A lysine flanked by leucines stood out on the target's helical surface, offering a binder both a long hydrocarbon stem to lean on and a positive tip to pair with. The target was small ribosomal subunit protein bS20 from Staphylococcus aureus, and the binder was a 69-residue minibinder. All structures were modelled, and computation, not experiment, decided whether each change strengthened binding, weakened it or left it alone.

Target sequence: MANIKSAIKRVKTTEKAEARNISQKSAMRTAVKNAKTAVSNNADNKNELVSLAVKLVDKAAQSNLIHSNKADRIKSQLMTANK

Starting binder: NSESSESSERRAEQVLDLLENAAEIASIAAEVVRDAIRSGSSESGVLSILRVAASLMEDPFETAERILQ

Predicted structure:
Amino acid sequence: MANIKSAIKRVKTTEKAEARNISQKSAMRTAVKNAKTAVSNNADNKNELVSLAVKLVDKAAQSNLIHSNKADRIKSQLMTANK
Amino acid sequence: NSESSESSERRAEQVLDLLENAAEIASIAAEVVRDAIRSGSSESGVLSILRVAASLMEDPFETAERILQ
């Protein structure tokens, strides 16, 4: 009889985090979208919105919702656009 | 019907996690506002941070309400 209890335990752990993870990723994506729009429009508030988006991206990486390489890529895109 | 006791606890934990996410968004927004003030941002810039942060908290609040209905 294989490790059926271990498989069940892993599934329960994944389910526990699921609602929080979806909400955190949604917030991060929306903040990045708003920051990119502000940069594209050269809006006066672009620096402030980039700062908010960067902090939310960093938080998502700390929570293991995205890999740090992806977080770095998103931040690089925001910083390059926001010279 | 008491079998739903575990389901009620699971829903309560989900609601608390969602409220904690909203609180974290507010805390991050406060950090960004503080940094913006130090950098000389206009009132319009600060208002933009507040409006986006409020918008970001709508999803966890709406989801928490749906779980309790």
């Amino acid at each position: 009889m294989a490790n059926i209890k271990s498989a069940i335990k892993r599934v329960k752990t994944t389910e526990k985090a699921e609602a929080r993870n979806i909400s955190q990723k949604s917030a991060m994506r929306t903040a990045v979208k708003n920051a990119k729009t502000a940069v594209s429009n050269n809006a006066d508030n672009k620096n402030e919105l980039v700062s908010l988006a960067v902090k939310l991206v960093d938080k998502a990486a700390q929570s293991n919702l995205i890999h740090s390489n992806k977080a770095d890529r998103i931040k690089s895109q925001l910083m390059t656009a926001n010279k | 019907n008491s079998e739903s006791s575990e389901s009620s606890e699971r829903r309560a934990e989900q609601v608390l996690d969602l409220l904690e996410n909203a609180a974290e968004i507010a805390s991050i927004a406060a950090e960004v506002v503080r940094d913006a003030i130090r950098s000389g941002s206009s009132e319009s810039g600060v208002l933009s941070i507040l409006r986006v942060a409020a918008s970001l908290m709508e999803d966890p609040f709406e989801t928490a309400e749906r779980i309790l209905q």

In the starting model, the binder's first helix laid Ile28 and Val32 across a target patch formed by Ser51, Leu52, Lys55, Leu56 and Lys59. Binder Glu31 and Asp35 formed salt bridges with that prominent lysine, Lys55, while Glu24 paired with target Lys59. Binder Ser41, in the loop, hydrogen-bonded to target Glu48. Along the binder's second helix, Ser48 met target Asn45, Ile49 met Glu48, Val52 met Leu49 and Leu52, and the binder's own Leu56 met Ala27 and Thr30.

Each candidate was made from the best design so far, called the reference, and compared with it. All substitutions were in the binder.

The first candidate changed Gly45 to Tyr and ranked far lower than the starting reference. The glycine, in the second helix, had only grazed target Glu48, and with tyrosine the binder could not be placed reliably. A large ring may have been hard to accommodate so near the target.

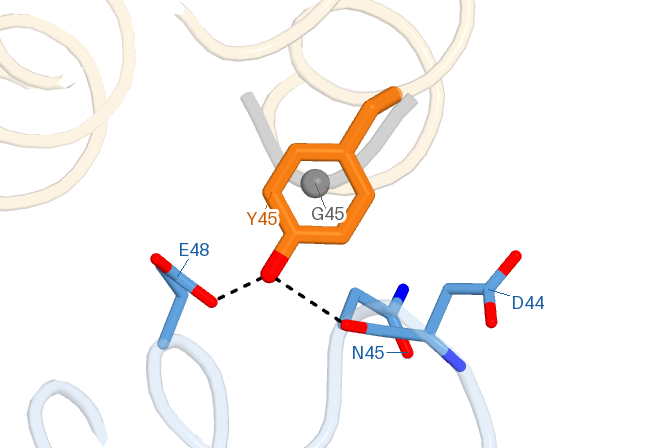
Gly45 to Tyr beside target Asp44, Asn45 and Glu48, with the old residue gray, the new one orange and target residues blue. Here and below, any dashes link polar atoms that lie close in one sampled model; some don't hold up in repeat predictions, and the text doesn't count them.

Changing Asp17 to Glu was predicted to be beneficial. Aspartate had scarcely reached target Lys16 and Arg20, whereas glutamate rested against Arg20. Its extra methylene probably carried the same negative charge closer to this basic stretch. This candidate became the reference, and Glu17 was carried forward.

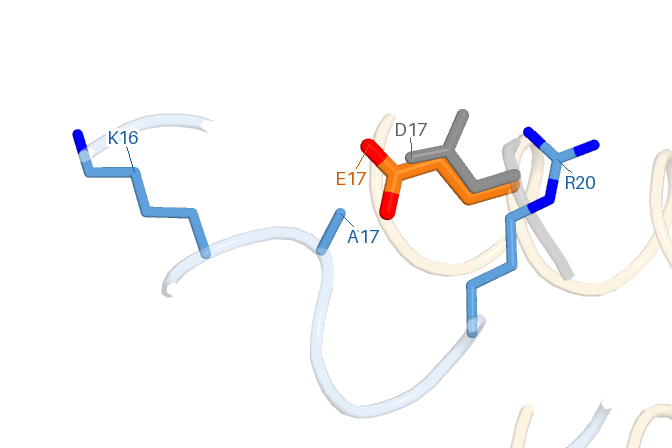
Asp17 to Glu with target Lys16, Ala17 and Arg20.

With Ile28 to Arg and Leu56 to Trp, the predicted effect was strongly negative. Both original side chains had supplied nonpolar packing, and no dependable bound arrangement emerged for their replacements. Arginine could have been repelled by target Lys55 and Lys59, although the pairing left its share uncertain.

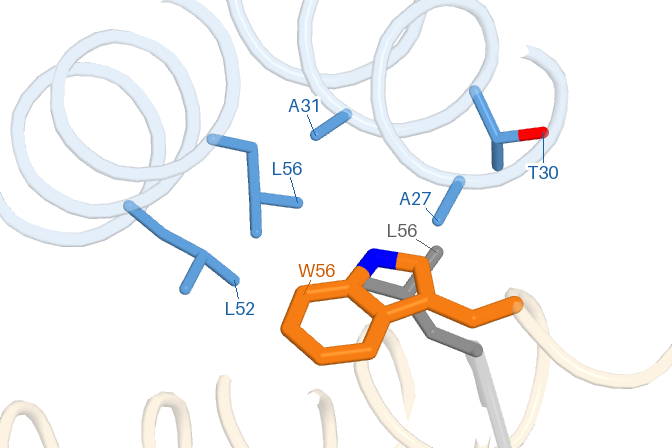
Binder Leu56 to Trp among target Ala27, Thr30, Ala31, Leu52 and Leu56.

A candidate combining Ile28 to Gln, Asp35 to Gln, Ile49 to Tyr and Pro60 to Gln ranked much lower. Its position on the target was too uncertain to read new contacts. The substitutions removed an acidic partner of target Lys55 and replaced both a central isoleucine and the one against target Glu48, so several causes were plausible.

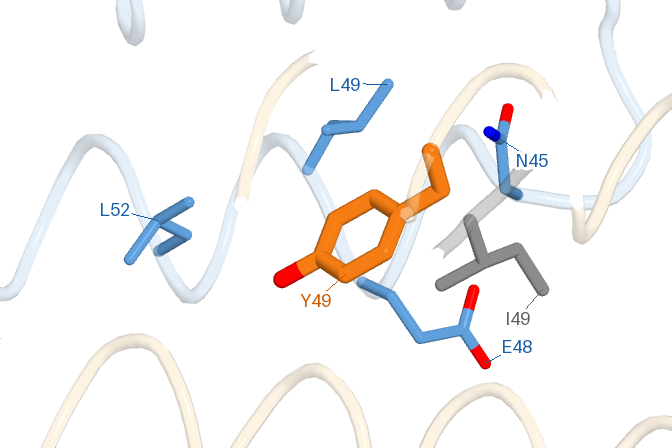
Ile49 to Tyr near target Asn45, Glu48, Leu49 and Leu52, with the old binder superimposed on the new pose.

When Gly45 to Asn accompanied Leu56 to Trp, the modelled interaction got weaker. The new asparagine hydrogen-bonded to target Glu48 and the nearby backbone. Tryptophan left target Ala27, extended to Leu52 and Leu56, and hydrogen-bonded to Asn34. Meanwhile, binder Val52 lost target Leu52, and binder Glu24 lost its salt bridge. The larger residues may have gained their contacts at the expense of the surrounding fit.

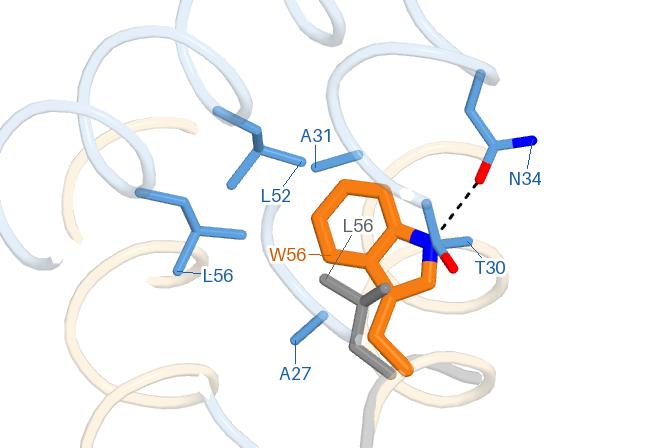
Binder Leu56 to Trp with target Ala27, Thr30, Ala31, Asn34, Leu52 and Leu56.

Ile28 to Gln together with Gly45 to Tyr was predicted to be severely deleterious. The model settled on no trustworthy complex. Since the tyrosine had done the same alone, this said little about putting glutamine against target Lys55, Leu56 and Lys59.

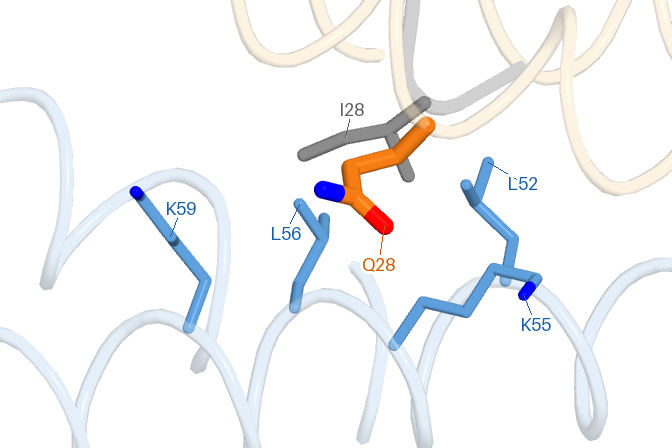
Ile28 to Gln facing target Leu52, Lys55, Leu56 and Lys59.

Gly45 to Ser, on its own, ranked lower. Serine merely brushed target Asp44, Asn45 and Glu48, but farther along the helix, binder Val52 lost target Leu52 and binder Leu56 lost target Ala27. Even a small side chain here apparently altered how the second helix sat, suggesting that glycine's value lay in taking up so little room.

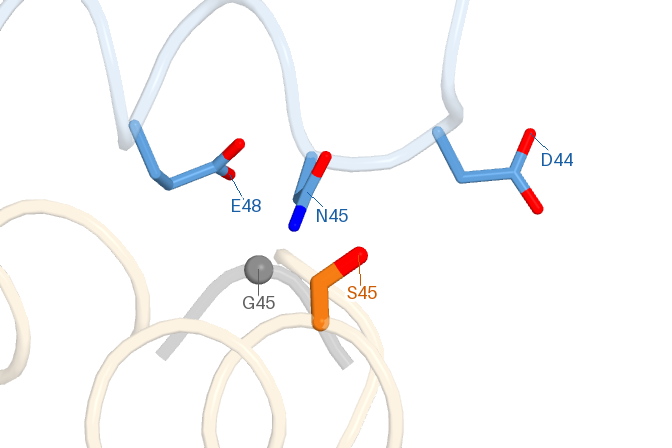
Gly45 to Ser next to target Asp44, Asn45 and Glu48.

Changing Leu56 to Val made the modelled interaction much weaker. Valine still touched target Ala27 and Thr30 and added Ala31, so the local contacts did not explain the drop. Elsewhere, binder Glu17 lost its packing against target Arg20, and Glu24 parted from target Lys59. A shorter, beta-branched residue, less suited to helices, may have changed the binder's seating.

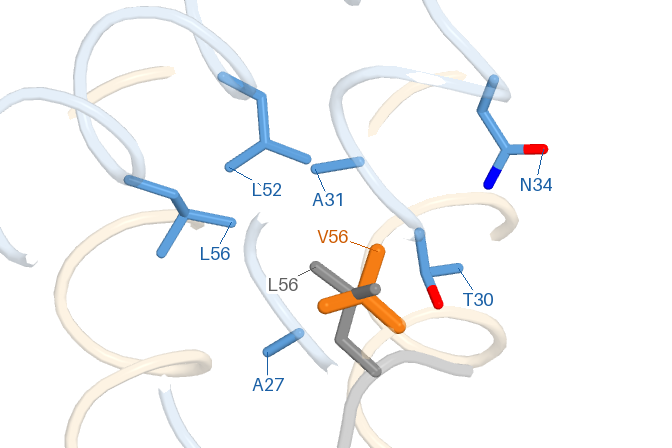
Binder Leu56 to Val near target Ala27, Thr30, Ala31 and Asn34.

The set Ser5 to Pro, Ser8 to Arg, Glu20 to Leu and Glu24 to Asp was predicted to be harmful. Binder positions 5 and 8 made no lasting contact before or after. Leu20 gave up the salt bridge to target Arg20, which Asp24 took over while leaving target Lys59. Binder Ile28 also lost target Lys55. Proline might have disturbed the start of the helix, but no substitution was isolated.

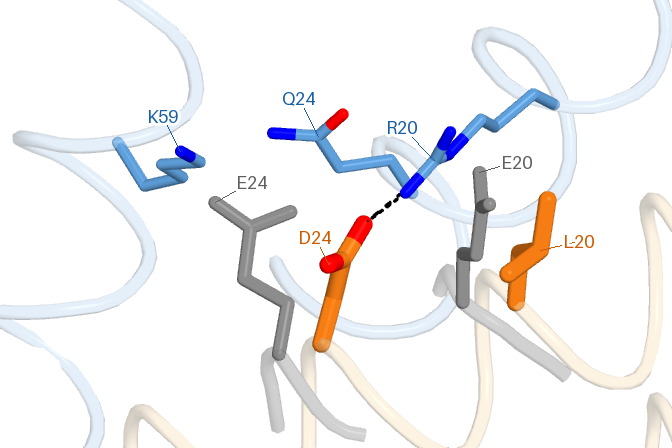
Glu24 to Asp and Glu20 to Leu with target Arg20, Gln24 and Lys59.

Glu17 to Tyr, Leu18 to Asn, Asn21 to Leu and Ile28 to Asn together had a large negative predicted effect. Tyr17 lay against target Arg20 and Ser23 but carried no charge, and Leu21 could not keep the hydrogen bond to Ser23. Asn28 retained isoleucine's neighbours, putting a polar amide beside target Leu56, while binder Glu24 lost target Lys59. Touching the same residues with different chemistry seemed insufficient.

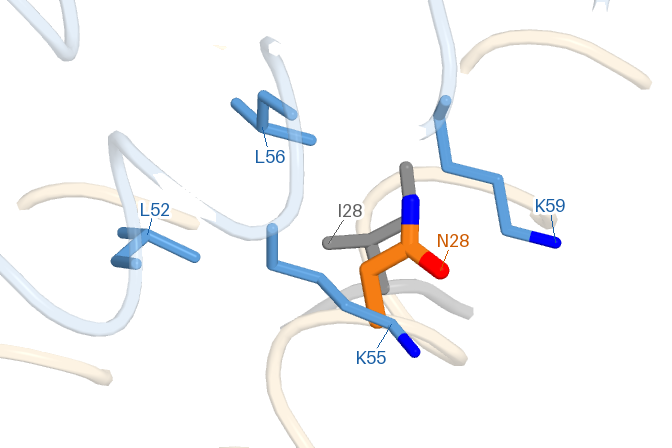
Ile28 to Asn against target Leu52, Lys55, Leu56 and Lys59.

The candidate carrying Glu24 to Gln, Ser41 to Tyr, Gly45 to Lys and Leu56 to Phe ranked far lower. No reliable placement was found. It removed a charge facing target Lys59 and enlarged two small residues near target Glu48, making crowding one possible cause.

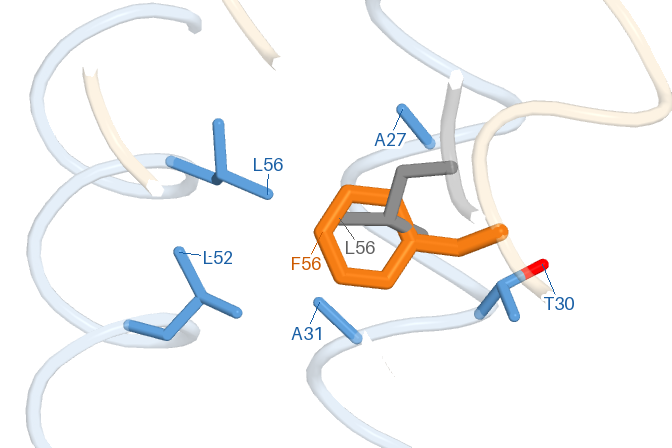
Binder Leu56 to Phe among target Ala27, Thr30, Ala31, Leu52 and Leu56.

With Glu17 to Tyr, Glu24 to Tyr, Ile28 to Pro and Glu31 to Asp, the modelled interaction became weaker. Both tyrosines found packing partners and hydrogen bonds to the target backbone, and Asp31 stayed on target Lys55, but Pro28 did not reach Lys59. The binder shifted, losing the hydrogen bonds made by its Ser41 and Ser48. A proline in mid-helix could have contributed to that movement.

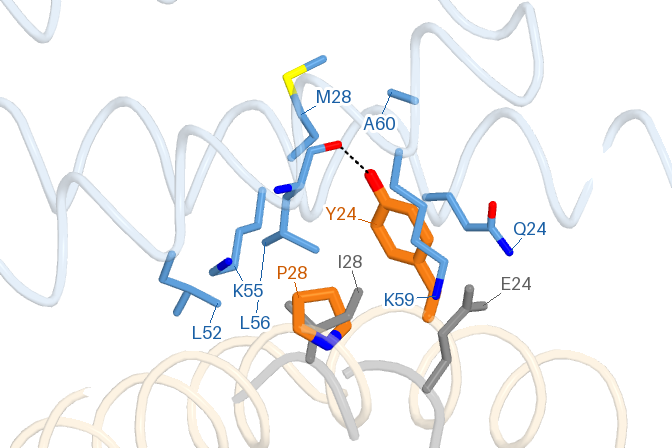
Glu24 to Tyr and Ile28 to Pro near target Gln24, Lys55, Leu56 and Lys59.

Ser7 to Glu, Glu20 to Gly, Glu24 to Asp and Pro60 to Ala were jointly predicted to be neutral. Asp24 again exchanged target Lys59 for Arg20, which also hydrogen-bonded to the backbone of Gly20. Glu7 had no stable partner, and Ala60, like proline, only skimmed target Ser23. The new pairing with Arg20 may have offset the lost ones. The reference was unchanged.

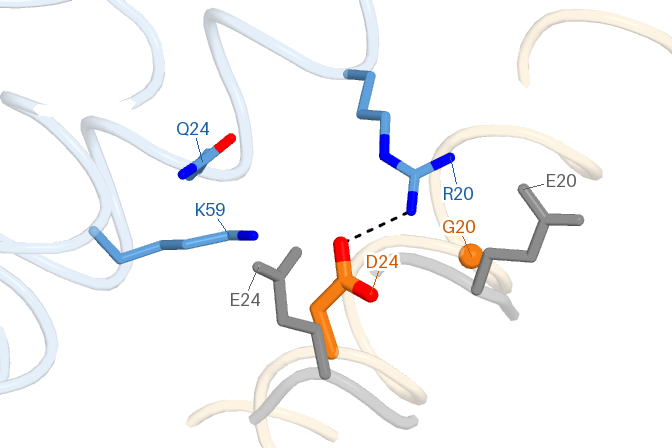
Glu24 to Asp and Glu20 to Gly with target Arg20, Gln24 and Lys59.

Combining Glu17 to Trp, Glu20 to Gln, Ile28 to Leu and Ser48 to Ile was predicted to be very harmful. The complex was too ill-defined to inspect. Acids facing target Arg20 had gone, as had the hydroxyl bonded to target Asn45, so the conservative change at position 28 could not be judged separately.

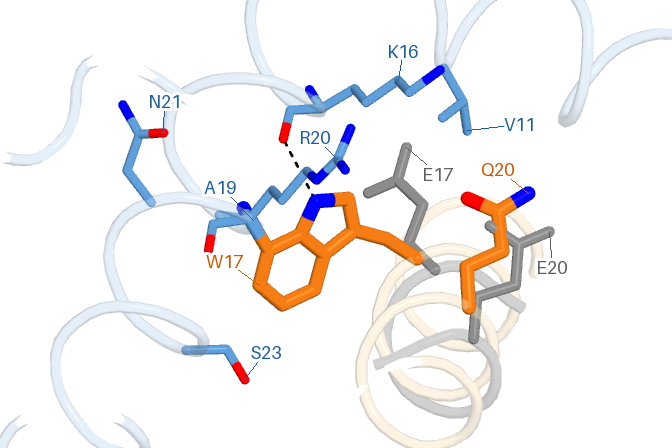
Glu17 to Trp and Glu20 to Gln near target Lys16, Ala19, Arg20 and Ser23, with the old binder superimposed on the new pose.

For Val32 to Thr with Val46 to Ile, the predicted effect was positive. Threonine, shaped much like valine, kept the contacts with target Ser51, Leu52 and Lys55, while position 46 had no persistent contact in either form. The contacts therefore did not explain the gain, although a hydroxyl might suit this partly polar patch. Both substitutions entered the reference.

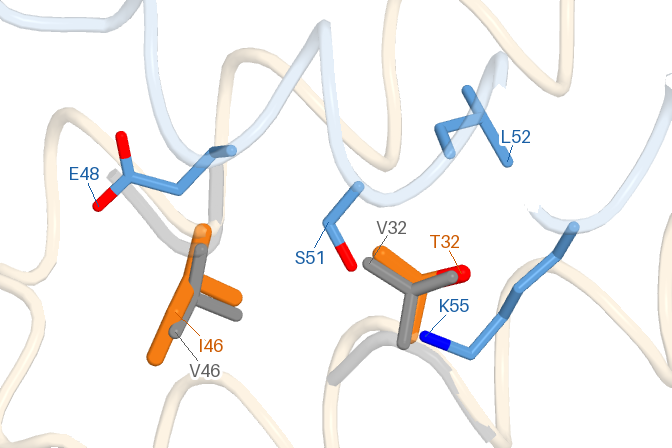
Val32 to Thr and Val46 to Ile with target Glu48, Ser51, Leu52 and Lys55.

A candidate with Glu3 to Leu, Glu20 to Leu, Ser39 to Arg and Ser48 to Ala ranked lower than this new reference. Leu3 reached target Lys5, Arg39 grazed target Asn47 and Ser51, and position 20 was disengaged before and after. Ala48 still touched target Asn45 but lost the hydrogen bond, and binder Asn21 lost its bond to target Ser23. Those polar losses may have outweighed the peripheral gains.

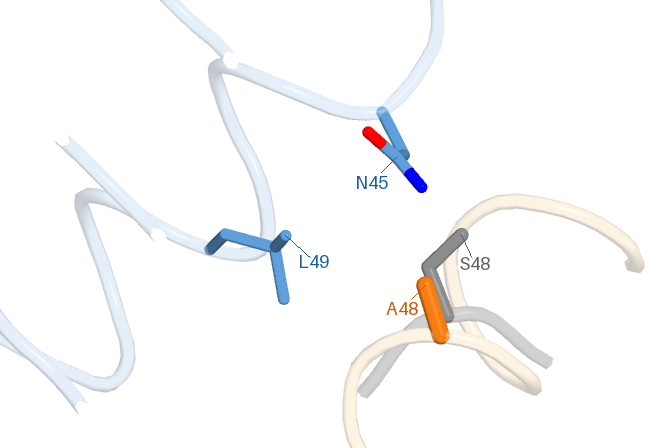
Ser48 to Ala beside target Asn45 and Leu49.

Arg10 to Asn plus Gly45 to His left the modelled interaction far weaker. Asn10 lacked arginine's salt bridge to target Glu15. Histidine hydrogen-bonded to target Glu48 and the backbone of Asp44, yet binder Glu17 stopped resting against target Lys16 and Arg20. The result fitted a preference for glycine at position 45, though the lost arginine could also have mattered.

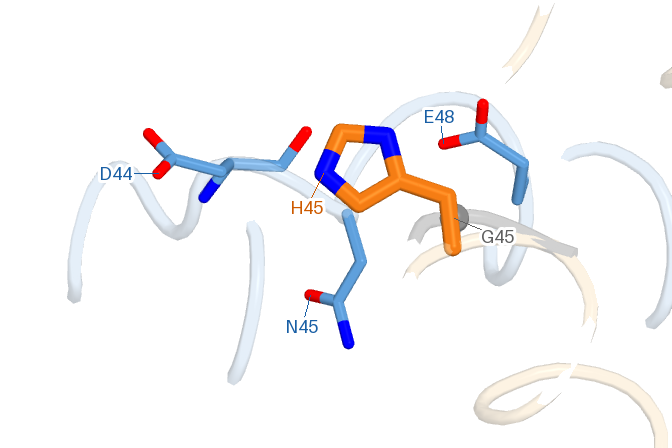
Gly45 to His with target Asp44, Asn45 and Glu48.

Gln14 to Asn, Thr32 to Glu, Ser41 to Lys and Ile49 to Glu were together predicted to be strongly deleterious. The binder had no well-defined position on the target. Judging from the old contacts, Glu32 would have brought charge against target Leu52, and Glu49 would have faced the like charge of target Glu48, which also lost its serine partner.

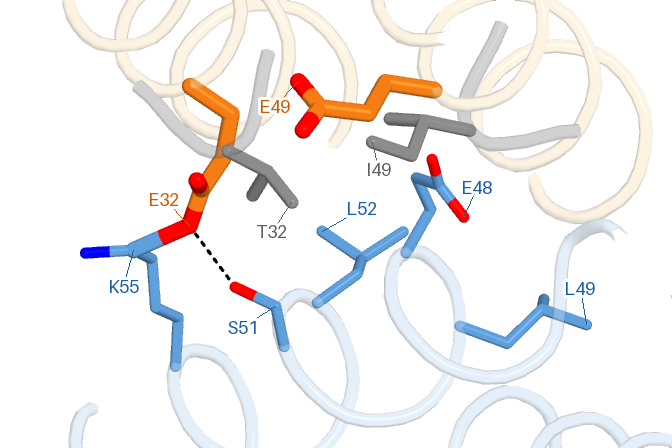
Thr32 to Glu and Ile49 to Glu near target Glu48, Leu49, Ser51, Leu52 and Lys55.

The candidate combining Glu20 to Leu, Glu24 to Asp, Val52 to Thr and Pro60 to Asp ranked higher and became the reference. Asp24 traded target Lys59 for a salt bridge with Arg20, which Leu20 lightly brushed. Thr52 kept target Leu52 but let go of Leu49, and Asp60 hydrogen-bonded to target Ser23, which proline had hardly reached. That bond, or the removal of a helical proline, may have helped, but neither was tested alone.

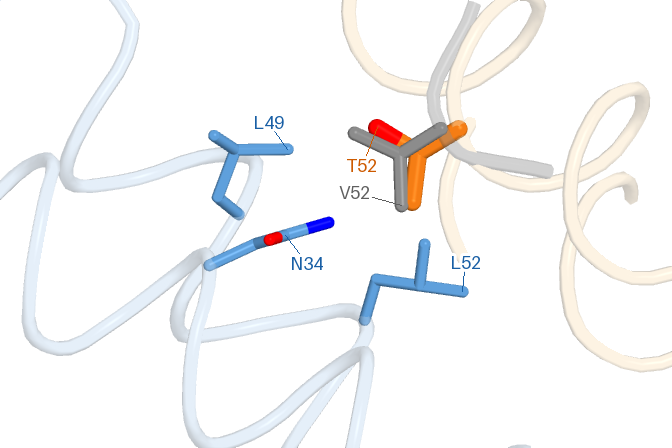
Val52 to Thr with target Asn34, Leu49 and Leu52.

That candidate was the best overall, ranking far higher than the start, with a confidently modelled interface. It carried Asp17 to Glu, Glu20 to Leu, Glu24 to Asp, Val32 to Thr, Val46 to Ile, Val52 to Thr and Pro60 to Asp.

Final binder: NSESSESSERRAEQVLELLLNAADIASIAAETVRDAIRSGSSESGILSILRTAASLMEDDFETAERILQ

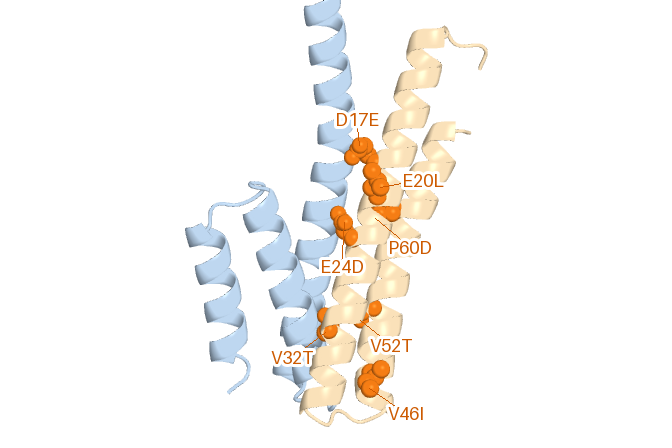
The whole final complex, with the target pale blue, the binder pale orange and side chains that differ from the start as orange spheres.

The predictions favored a binder that met the target's basic residues with acids: Glu17 for Lys16 and Arg20, Asp24 for Arg20, Glu9 for Lys12 and Asp35 for Lys55. Of these, only the longer acid at position 17 was shown to raise the ranking on its own. For packing, they favored binder Ile28 against target Leu56 and the neighbouring lysine stems, Ile49 against target Glu48, and leucine over valine at position 56, facing target Ala27 and Thr30. Compact valine or threonine served at binder positions 32 and 52, around target Leu52. The best design also kept small hydrogen-bonding side chains, with Ser41 on target Glu48, Ser48 on target Asn45, and Asn21 and Asp60 on target Ser23.

The predictions argued most clearly against replacing binder Gly45, where even serine lowered the ranking. Candidates that replaced Ile28 or Ile49, or put an aromatic ring at position 56, also ranked lower, although those changes always came with others. Overall, the models favored matched charge and a close fit of both helices over bulkier side chains that simply touched more of the target.